# Editing a minibinder against the GTP-binding protein EngB

The surface in question is a largely helical patch on the probable GTP-binding protein EngB from an Erysipelotrichaceae bacterium. Acidic side chains dot it, with aromatic and aliphatic residues between them. A 64-residue minibinder covered this patch using its first two helices and its N-terminus.

Nothing here was measured in a lab: the structures are predictions, and every outcome was judged from them by computation.

Target sequence: MINFANAAFVKSATKLSEIPSLAMGEVLLVGKSNVGKSTFINNITNKKKLAYTSSKPGHTQLLNYYNIDNKFYMVDAPGYGYASKGVDLDALFGKMMDEYFKNPRLKLVVVLLDSRRELGENDVEIINYLHDQKIPLLILFTKCDKINQKEKAALLKHIKEVGVDDDYFFVSSLSKINIDKVKGYIENIVK

Starting binder: MSLAYLFSVKREFVDYMKKEGKKDLLLLSAFMRAFRKEYREKGGKDSEKIKKKLMKKFKKKLKK

Here is the predicted structure of the unmutated complex.
Amino acid sequence: MINFANAAFVKSATKLSEIPSLAMGEVLLVGKSNVGKSTFINNITNKKKLAYTSSKPGHTQLLNYYNIDNKFYMVDAPGYGYASKGVDLDALFGKMMDEYFKNPRLKLVVVLLDSRRELGENDVEIINYLHDQKIPLLILFTKCDKINQKEKAALLKHIKEVGVDDDYFFVSSLSKINIDKVKGYIENIVK
Amino acid sequence: MSLAYLFSVKREFVDYMKKEGKKDLLLLSAFMRAFRKEYREKGGKDSEKIKKKLMKKFKKKLKK
């Protein structure tokens, strides 16, 4: 059993030559800016500021590596879908991912989606790309404390309509609902 | 297939939809799905030709 609370920031990397030298499986977290990725990292590791202190906002394309119990790396990718004046952040994200997905350590991509919003075009394209590359993925619908059962049903109908039929869990920014299930899912893949 | 290239193909169709005052994620998804299918069927060749053909086809569908 992996102890997710035994978690520490290792380093940031901009390319594969910079990733940590100790070879372990990797779980990549992707999602739009402000989707709740930092909150999820802190919730699953039972830390207050683990992700916050290691994140850089804006134009920086960094992969932030967290060592989980000396068993695997949780890797925090830059947010996508946010336009900044004079910078095409989606193109930079796509270029980084093109190199990263050559990484043989990758075991799972966790796609975080804000449960309050319809999927964006980038969300759909990333999911379809992962399907085409046969890269395993798990969907986490974040901020589920802010939606009701009718909204959940509509969201699930919507994702099926756009071709999303992957495993998923609803997670919250306010509680640890389904976090133990997410841990079990990850443990089974990185073992 | 490059995710950066896929984003550029997607952006071209999204930009067209914005020009027409439209927002249709389902149609965009269908366009991108058709693009990927043809790209795979042609062994990764002729991507620009495939894009041009499918853009013409799906622009018609956007107008009804």

In the starting model, the binder's first helix lay across the target's Phe93, Gly94, Met97 and Tyr129, with its leading end hydrogen-bonded to Asp98. The second helix ran over the target's Glu121, Val124 and Val162 and offered arginines to Glu125 and Asp132.

All edits were to the binder. Each mutant was built from, and compared with, the best design up to that point, called the template.

## Arg40Met

Arg40, on the second helix, formed a salt bridge with the target's Asp132. With methionine in its place, the modelled interface was essentially unchanged, and the template stayed as it was.

Met40 made no lasting contact with the target. The bridge therefore seems to have been dispensable, perhaps because the binder's Arg36 also paired with Asp132.

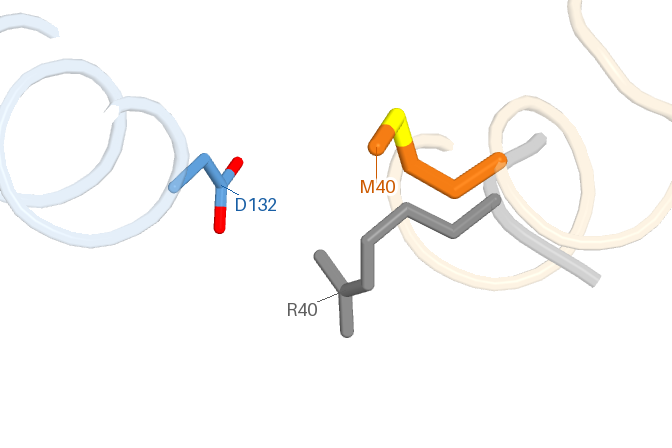
Arg40Met beside the target's Asp132, with the old side chain gray, the new one orange and target residues blue, as in all the close-ups. Each close-up shows one of several predicted models, with close polar atoms joined by dashes; a bond that most other predictions lack is treated as absent in the text.

## Ser29Pro

Ser29, midway along the second helix, only grazed the target's Val124. Proline here made the modelled interface deteriorate, and the edit was dropped.

Pro29 found no stable partner, and far away the binder's Met1 lost its backbone hydrogen bond to the target's Tyr129. Proline lacks the amide hydrogen that helical bonding requires, so it may have distorted the helix.

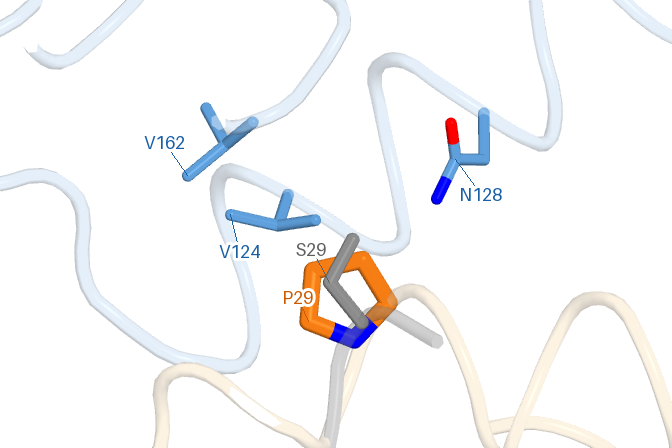
Ser29Pro with the target's Val124, Asn128 and Val162.

## Leu3Lys/Leu26Ala/Leu28Arg/Ser29Asp

Leu3, on the first helix, rested against the target's Gly94, Met97 and Tyr129, and its backbone bonded to Asp98. On the second helix, Leu26 met the target's Val162, Leu28 met Glu121, and Ser29 brushed Val124. The modelled interface deteriorated sharply in this mutant, which was discarded.

The binder could no longer be placed with confidence, so its new contacts are unknown. Trading three leucines for charged or small residues plausibly removed too much nonpolar surface, but no single edit can be blamed.

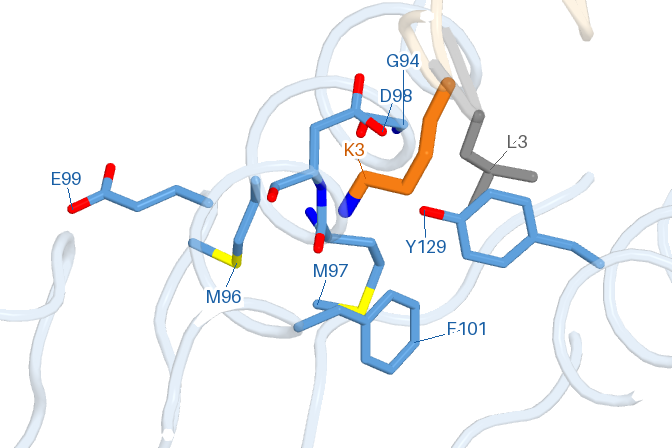
Leu3Lys, with the mutant laid onto the template's pose, near the target's Gly94, Met97, Asp98 and Tyr129.

## Met1Ala

Met1, at the binder's N-terminus, hydrogen-bonded through its backbone to the target's Tyr129. When it was shortened to alanine, the modelled interface deteriorated, so methionine stayed.

Ala1 only skimmed the target's Asp98 and Tyr129, and the hydrogen bond was gone. Alanine has the same backbone atoms, which suggests that the longer side chain had helped hold the terminus in position.

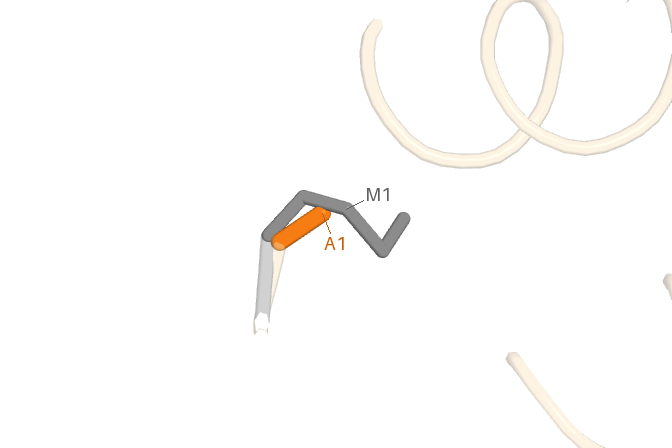
Met1Ala, with no target residue close enough to be drawn.

## Phe13Met

Phe13 sat in the first helix and had no consistent contact with the target. Swapping it for methionine improved the modelled interface, and this mutant became the template.

Met13 was no more engaged with the target, so contacts do not explain the gain. A flexible side chain might have let the binder's own helices settle differently.

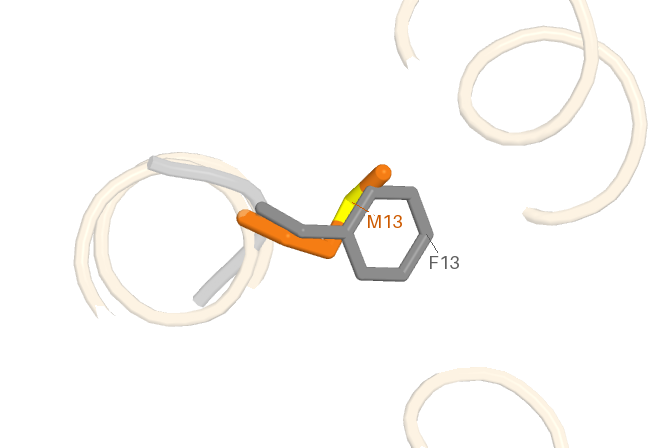
Phe13Met, with no target residue near enough to show.

## Ser29Thr

In the new template, Ser29 lightly touched the target's Val124, Asn128 and Val162. Threonine brought an improvement in the modelled interface and was carried forward.

Thr29 still made only glancing contact, with Val124 and Val162. Its extra methyl group may suit those nonpolar neighbours, and unlike proline it preserves the backbone's hydrogen bonding. The contacts changed too little to confirm this.

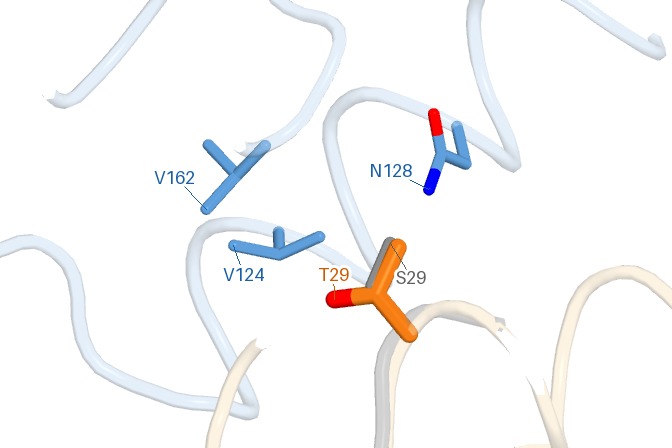
Ser29Thr among the target's Val124, Asn128 and Val162.

## Ala4Ser/Lys10Leu/Leu28Val

Ala4 lay against the target's Gly94 and Lys95, with a backbone hydrogen bond to Asp98. Further along the first helix, Lys10 touched the target's Glu121 and hydrogen-bonded to Asn122, while Leu28 reached Glu121 from the second helix. Together these edits improved the modelled interface, and all three entered the template.

Ser4 kept the backbone bond and added a side-chain hydrogen bond to Asp98. Leu10 gave up its bond to Asn122 but nestled against Glu121, Asn122 and Glu125, and Val28 stayed on Glu121. The binder's Leu3 also gained the target's Phe93, while Leu6 lost Glu125. The new hydrogen bond and the leucine's nonpolar packing could each have helped, but their shares cannot be separated.

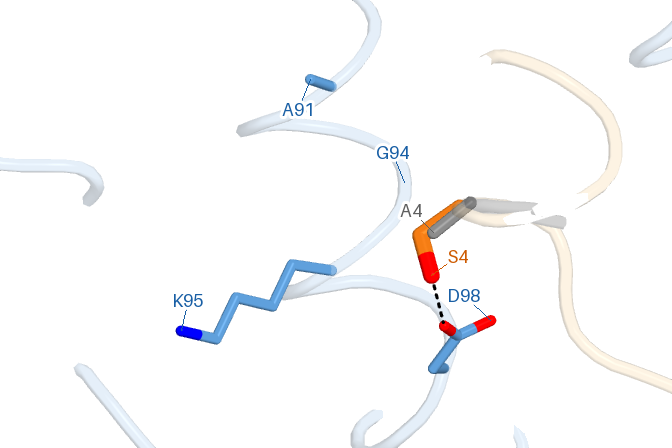
Ala4Ser with the target's Ala91, Gly94, Lys95 and Asp98.

## Val14Phe/Leu25Ile/Leu26Tyr

Val14, on the first helix, leaned on the target's Glu121. At the start of the second helix, Leu25 fitted among the target's Glu121, Val124 and Val162, and Leu26 also touched Val162. A large deterioration of the modelled interface followed, and the template was retained.

Phe14 lost its hold on the target, and Ile25 exchanged Val124 for Gly120. Tyr26 kept Val162 and gained a hydrogen bond to the target's Glu161, which was not enough to compensate. Bulkier or differently branched side chains probably fitted this corner poorly, though the individual effects are unresolved.

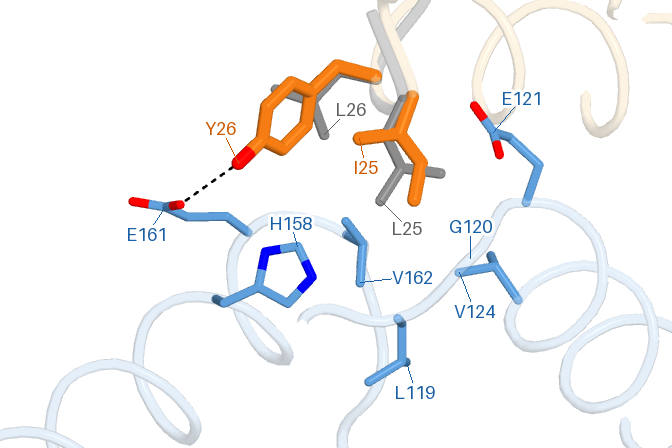
Leu25Ile and Leu26Tyr near the target's Gly120, Glu121, Val124, Glu161 and Val162.

## Met32Ile

Met32 extended from the second helix to lie against the target's Glu125. The modelled interface deteriorated with isoleucine, and the edit was not kept.

Ile32 hardly reached Glu125, and the binder's Leu10 lost contact with that residue too. Isoleucine is shorter and branches next to the backbone, so this position seems to need reach as well as nonpolar character.

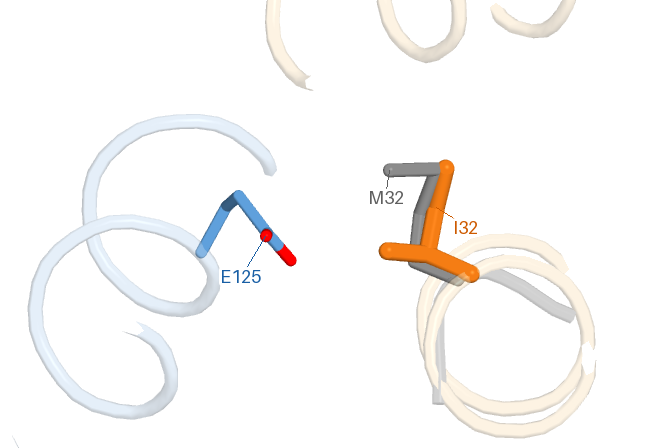
Met32Ile next to the target's Glu125.

## Tyr5Leu/Asp24Asn/Lys61Ala/Lys64Gln

Tyr5 lay in the first helix, Asp24 in the loop before the second, Lys61 in the third and Lys64 at the C-terminus. None was in regular contact with the target. The combination improved the modelled interface and became the template.

The replacements also stayed clear of the target, and the only contact change was that the binder's Phe7 lost the target's Gly94. That leaves the gain unexplained, although an effect on the binder's own fold is possible.

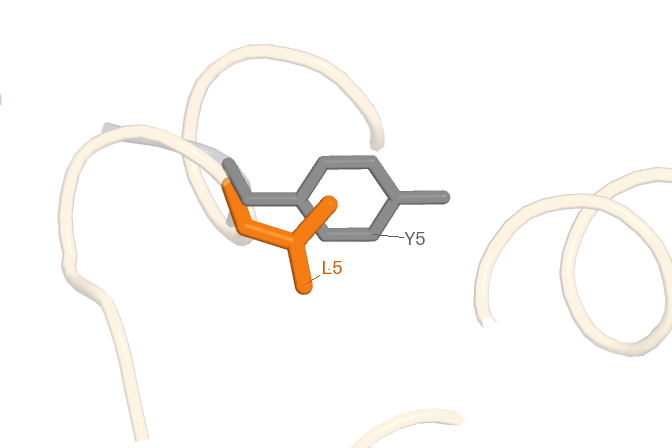
Tyr5Leu, with no target residue within drawing range.

## Leu6Glu/Met17Gln/Thr29Val

Leu6, on the first helix, sat against the target's Tyr129. Met17 just brushed the target's Glu121, and Thr29 did the same with Val124 and Asn128. Here the modelled interface deteriorated severely, and the edits were set aside.

No reliable binding arrangement emerged. Glu6 is a natural suspect, since it put a negative charge against an aromatic ring and near the target's Glu125, but it was never tested alone.

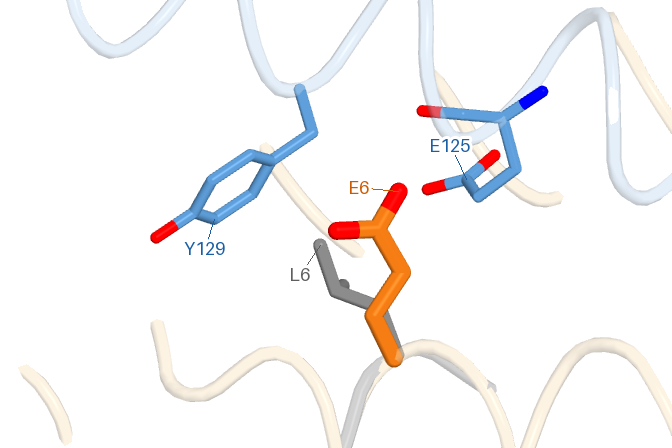
Leu6Glu, with the mutant superimposed on the template's pose, beside the target's Glu125 and Tyr129.

## Val28Arg

Val28 made a nonpolar contact with the target's Glu121. Arginine caused the modelled interface to deteriorate greatly, so valine remained.

Arg28 did form a salt bridge with Glu121, but the surrounding contacts shifted. The binder's Leu25 lost Glu121, Phe7 lost Glu125 and Ser4 lost Lys95, while Met1 gained packing against Tyr129 and Phe7 regained Gly94. Making room for the long, charged side chain probably cost more than the bridge returned.

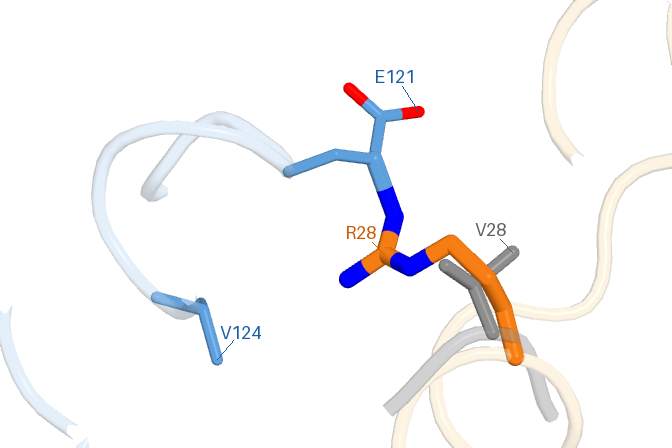
Val28Arg with the target's Glu121 and Val124.

## Leu25Tyr

Leu25 occupied the space between the target's Glu121, Val124 and Val162. On changing it to tyrosine, the modelled interface deteriorated by a wide margin, and the template stood.

Tyr25 held on to Glu121 but lost both valines. The binder's Val14 and Phe7 also slipped off the target's Glu121 and Glu125, respectively, and Met1 lost its bond to Tyr129. The ring was probably too large for the site. Isoleucine had also lost Val124 in the earlier combination, which suggests that leucine's particular shape matters.

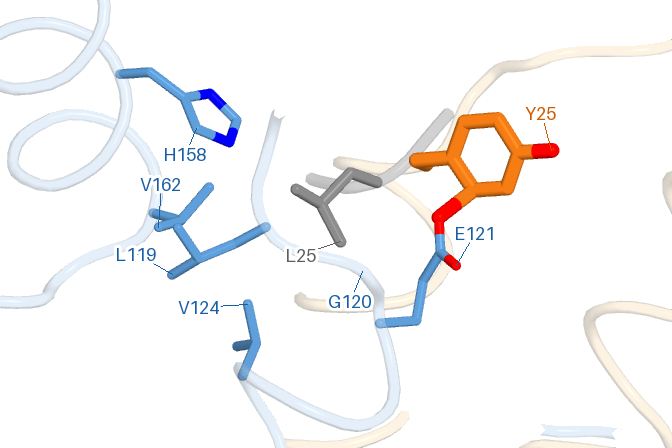
Leu25Tyr near the target's Glu121, Val124, His158 and Val162.

## Ser4Thr

Ser4 touched the target's Gly94 and Lys95 and bonded to Asp98 through both backbone and side chain. Threonine left the modelled interface about where it was, and serine was kept.

Thr4 preserved the bonds to Asp98 and hydrogen-bonded to the target's backbone at Gly94 and Lys95, while the binder's Met1 lost its bond to Tyr129. Either small hydroxyl side chain appears to serve here.

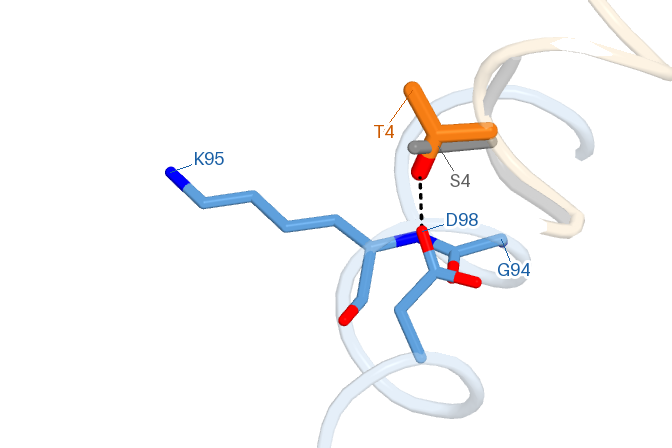
Ser4Thr with the target's Gly94, Lys95 and Asp98.

## Leu3Lys/Arg11His/Val28Glu

Leu3 was tucked against the target's Phe93, Gly94, Met97 and Tyr129, with its backbone bonded to Asp98. Arg11, on the first helix, formed a salt bridge with the target's Asp88, and Val28 touched Glu121. This mutant's modelled interface deteriorated drastically, and it was not adopted.

The prediction gave no trustworthy placement for the binder. Lys3 put a charge at a nonpolar site, His11 is shorter than arginine and usually neutral, and Glu28 would face another glutamate. Any of these could have contributed.

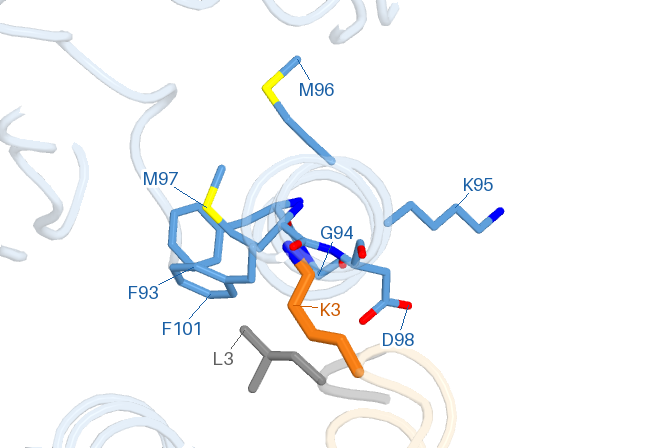
Leu3Lys, with the mutant overlaid on the template's pose, near the target's Phe93, Gly94, Met97 and Asp98.

## The resulting design

The best design overall carried Ala4Ser/Tyr5Leu/Lys10Leu/Phe13Met/Asp24Asn/Leu28Val/Ser29Thr/Lys61Ala/Lys64Gln. Its modelled interface was confidently predicted and greatly improved over the start.

Final binder: MSLSLLFSVLREMVDYMKKEGKKNLLLVTAFMRAFRKEYREKGGKDSEKIKKKLMKKFKKALKQ

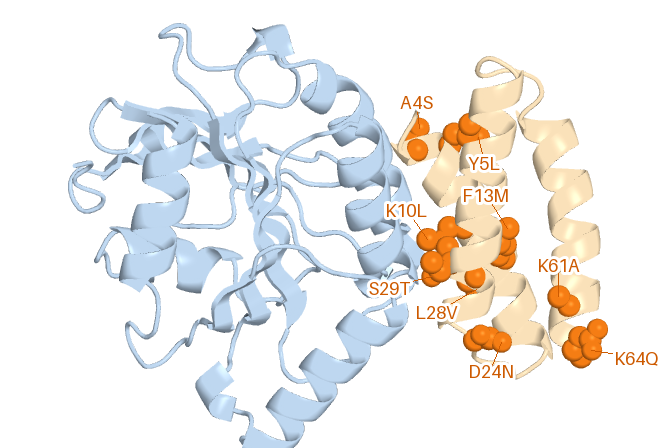
The whole final complex, with the target pale blue, the binder pale orange and side chains that differ from the start as orange spheres.

## What this target wants from a binder

The predictions favor a nonpolar face on the binder's first helix, with Leu3, Leu6, Phe7 and Leu10 covering the target from Phe93 and Met97 across to Asn122 and Tyr129. Phe7 was never varied, and the others changed only in combinations. At the N-terminus they favor methionine over alanine at position 1, and accept serine or threonine at position 4 to bond with the target's Asp98.

On the second helix, they favor leucine at 25 against the target's Val124 and Val162, a compact aliphatic residue at 28, threonine at 29 and a long methionine at 32. The binder's Arg11 and Arg36 supplied salt bridges whose individual value was not isolated, while Arg40 was replaceable. Positions off the interface also deserve attention, as Phe13Met showed.

The predictions argue against proline at 29, tyrosine at 25, isoleucine at 32 and arginine at 28. Every mutant that put a charge at 3, 6 or 28 fared far worse. Despite the target's many acidic residues, preserving close nonpolar packing appeared to matter more than adding a charge pair.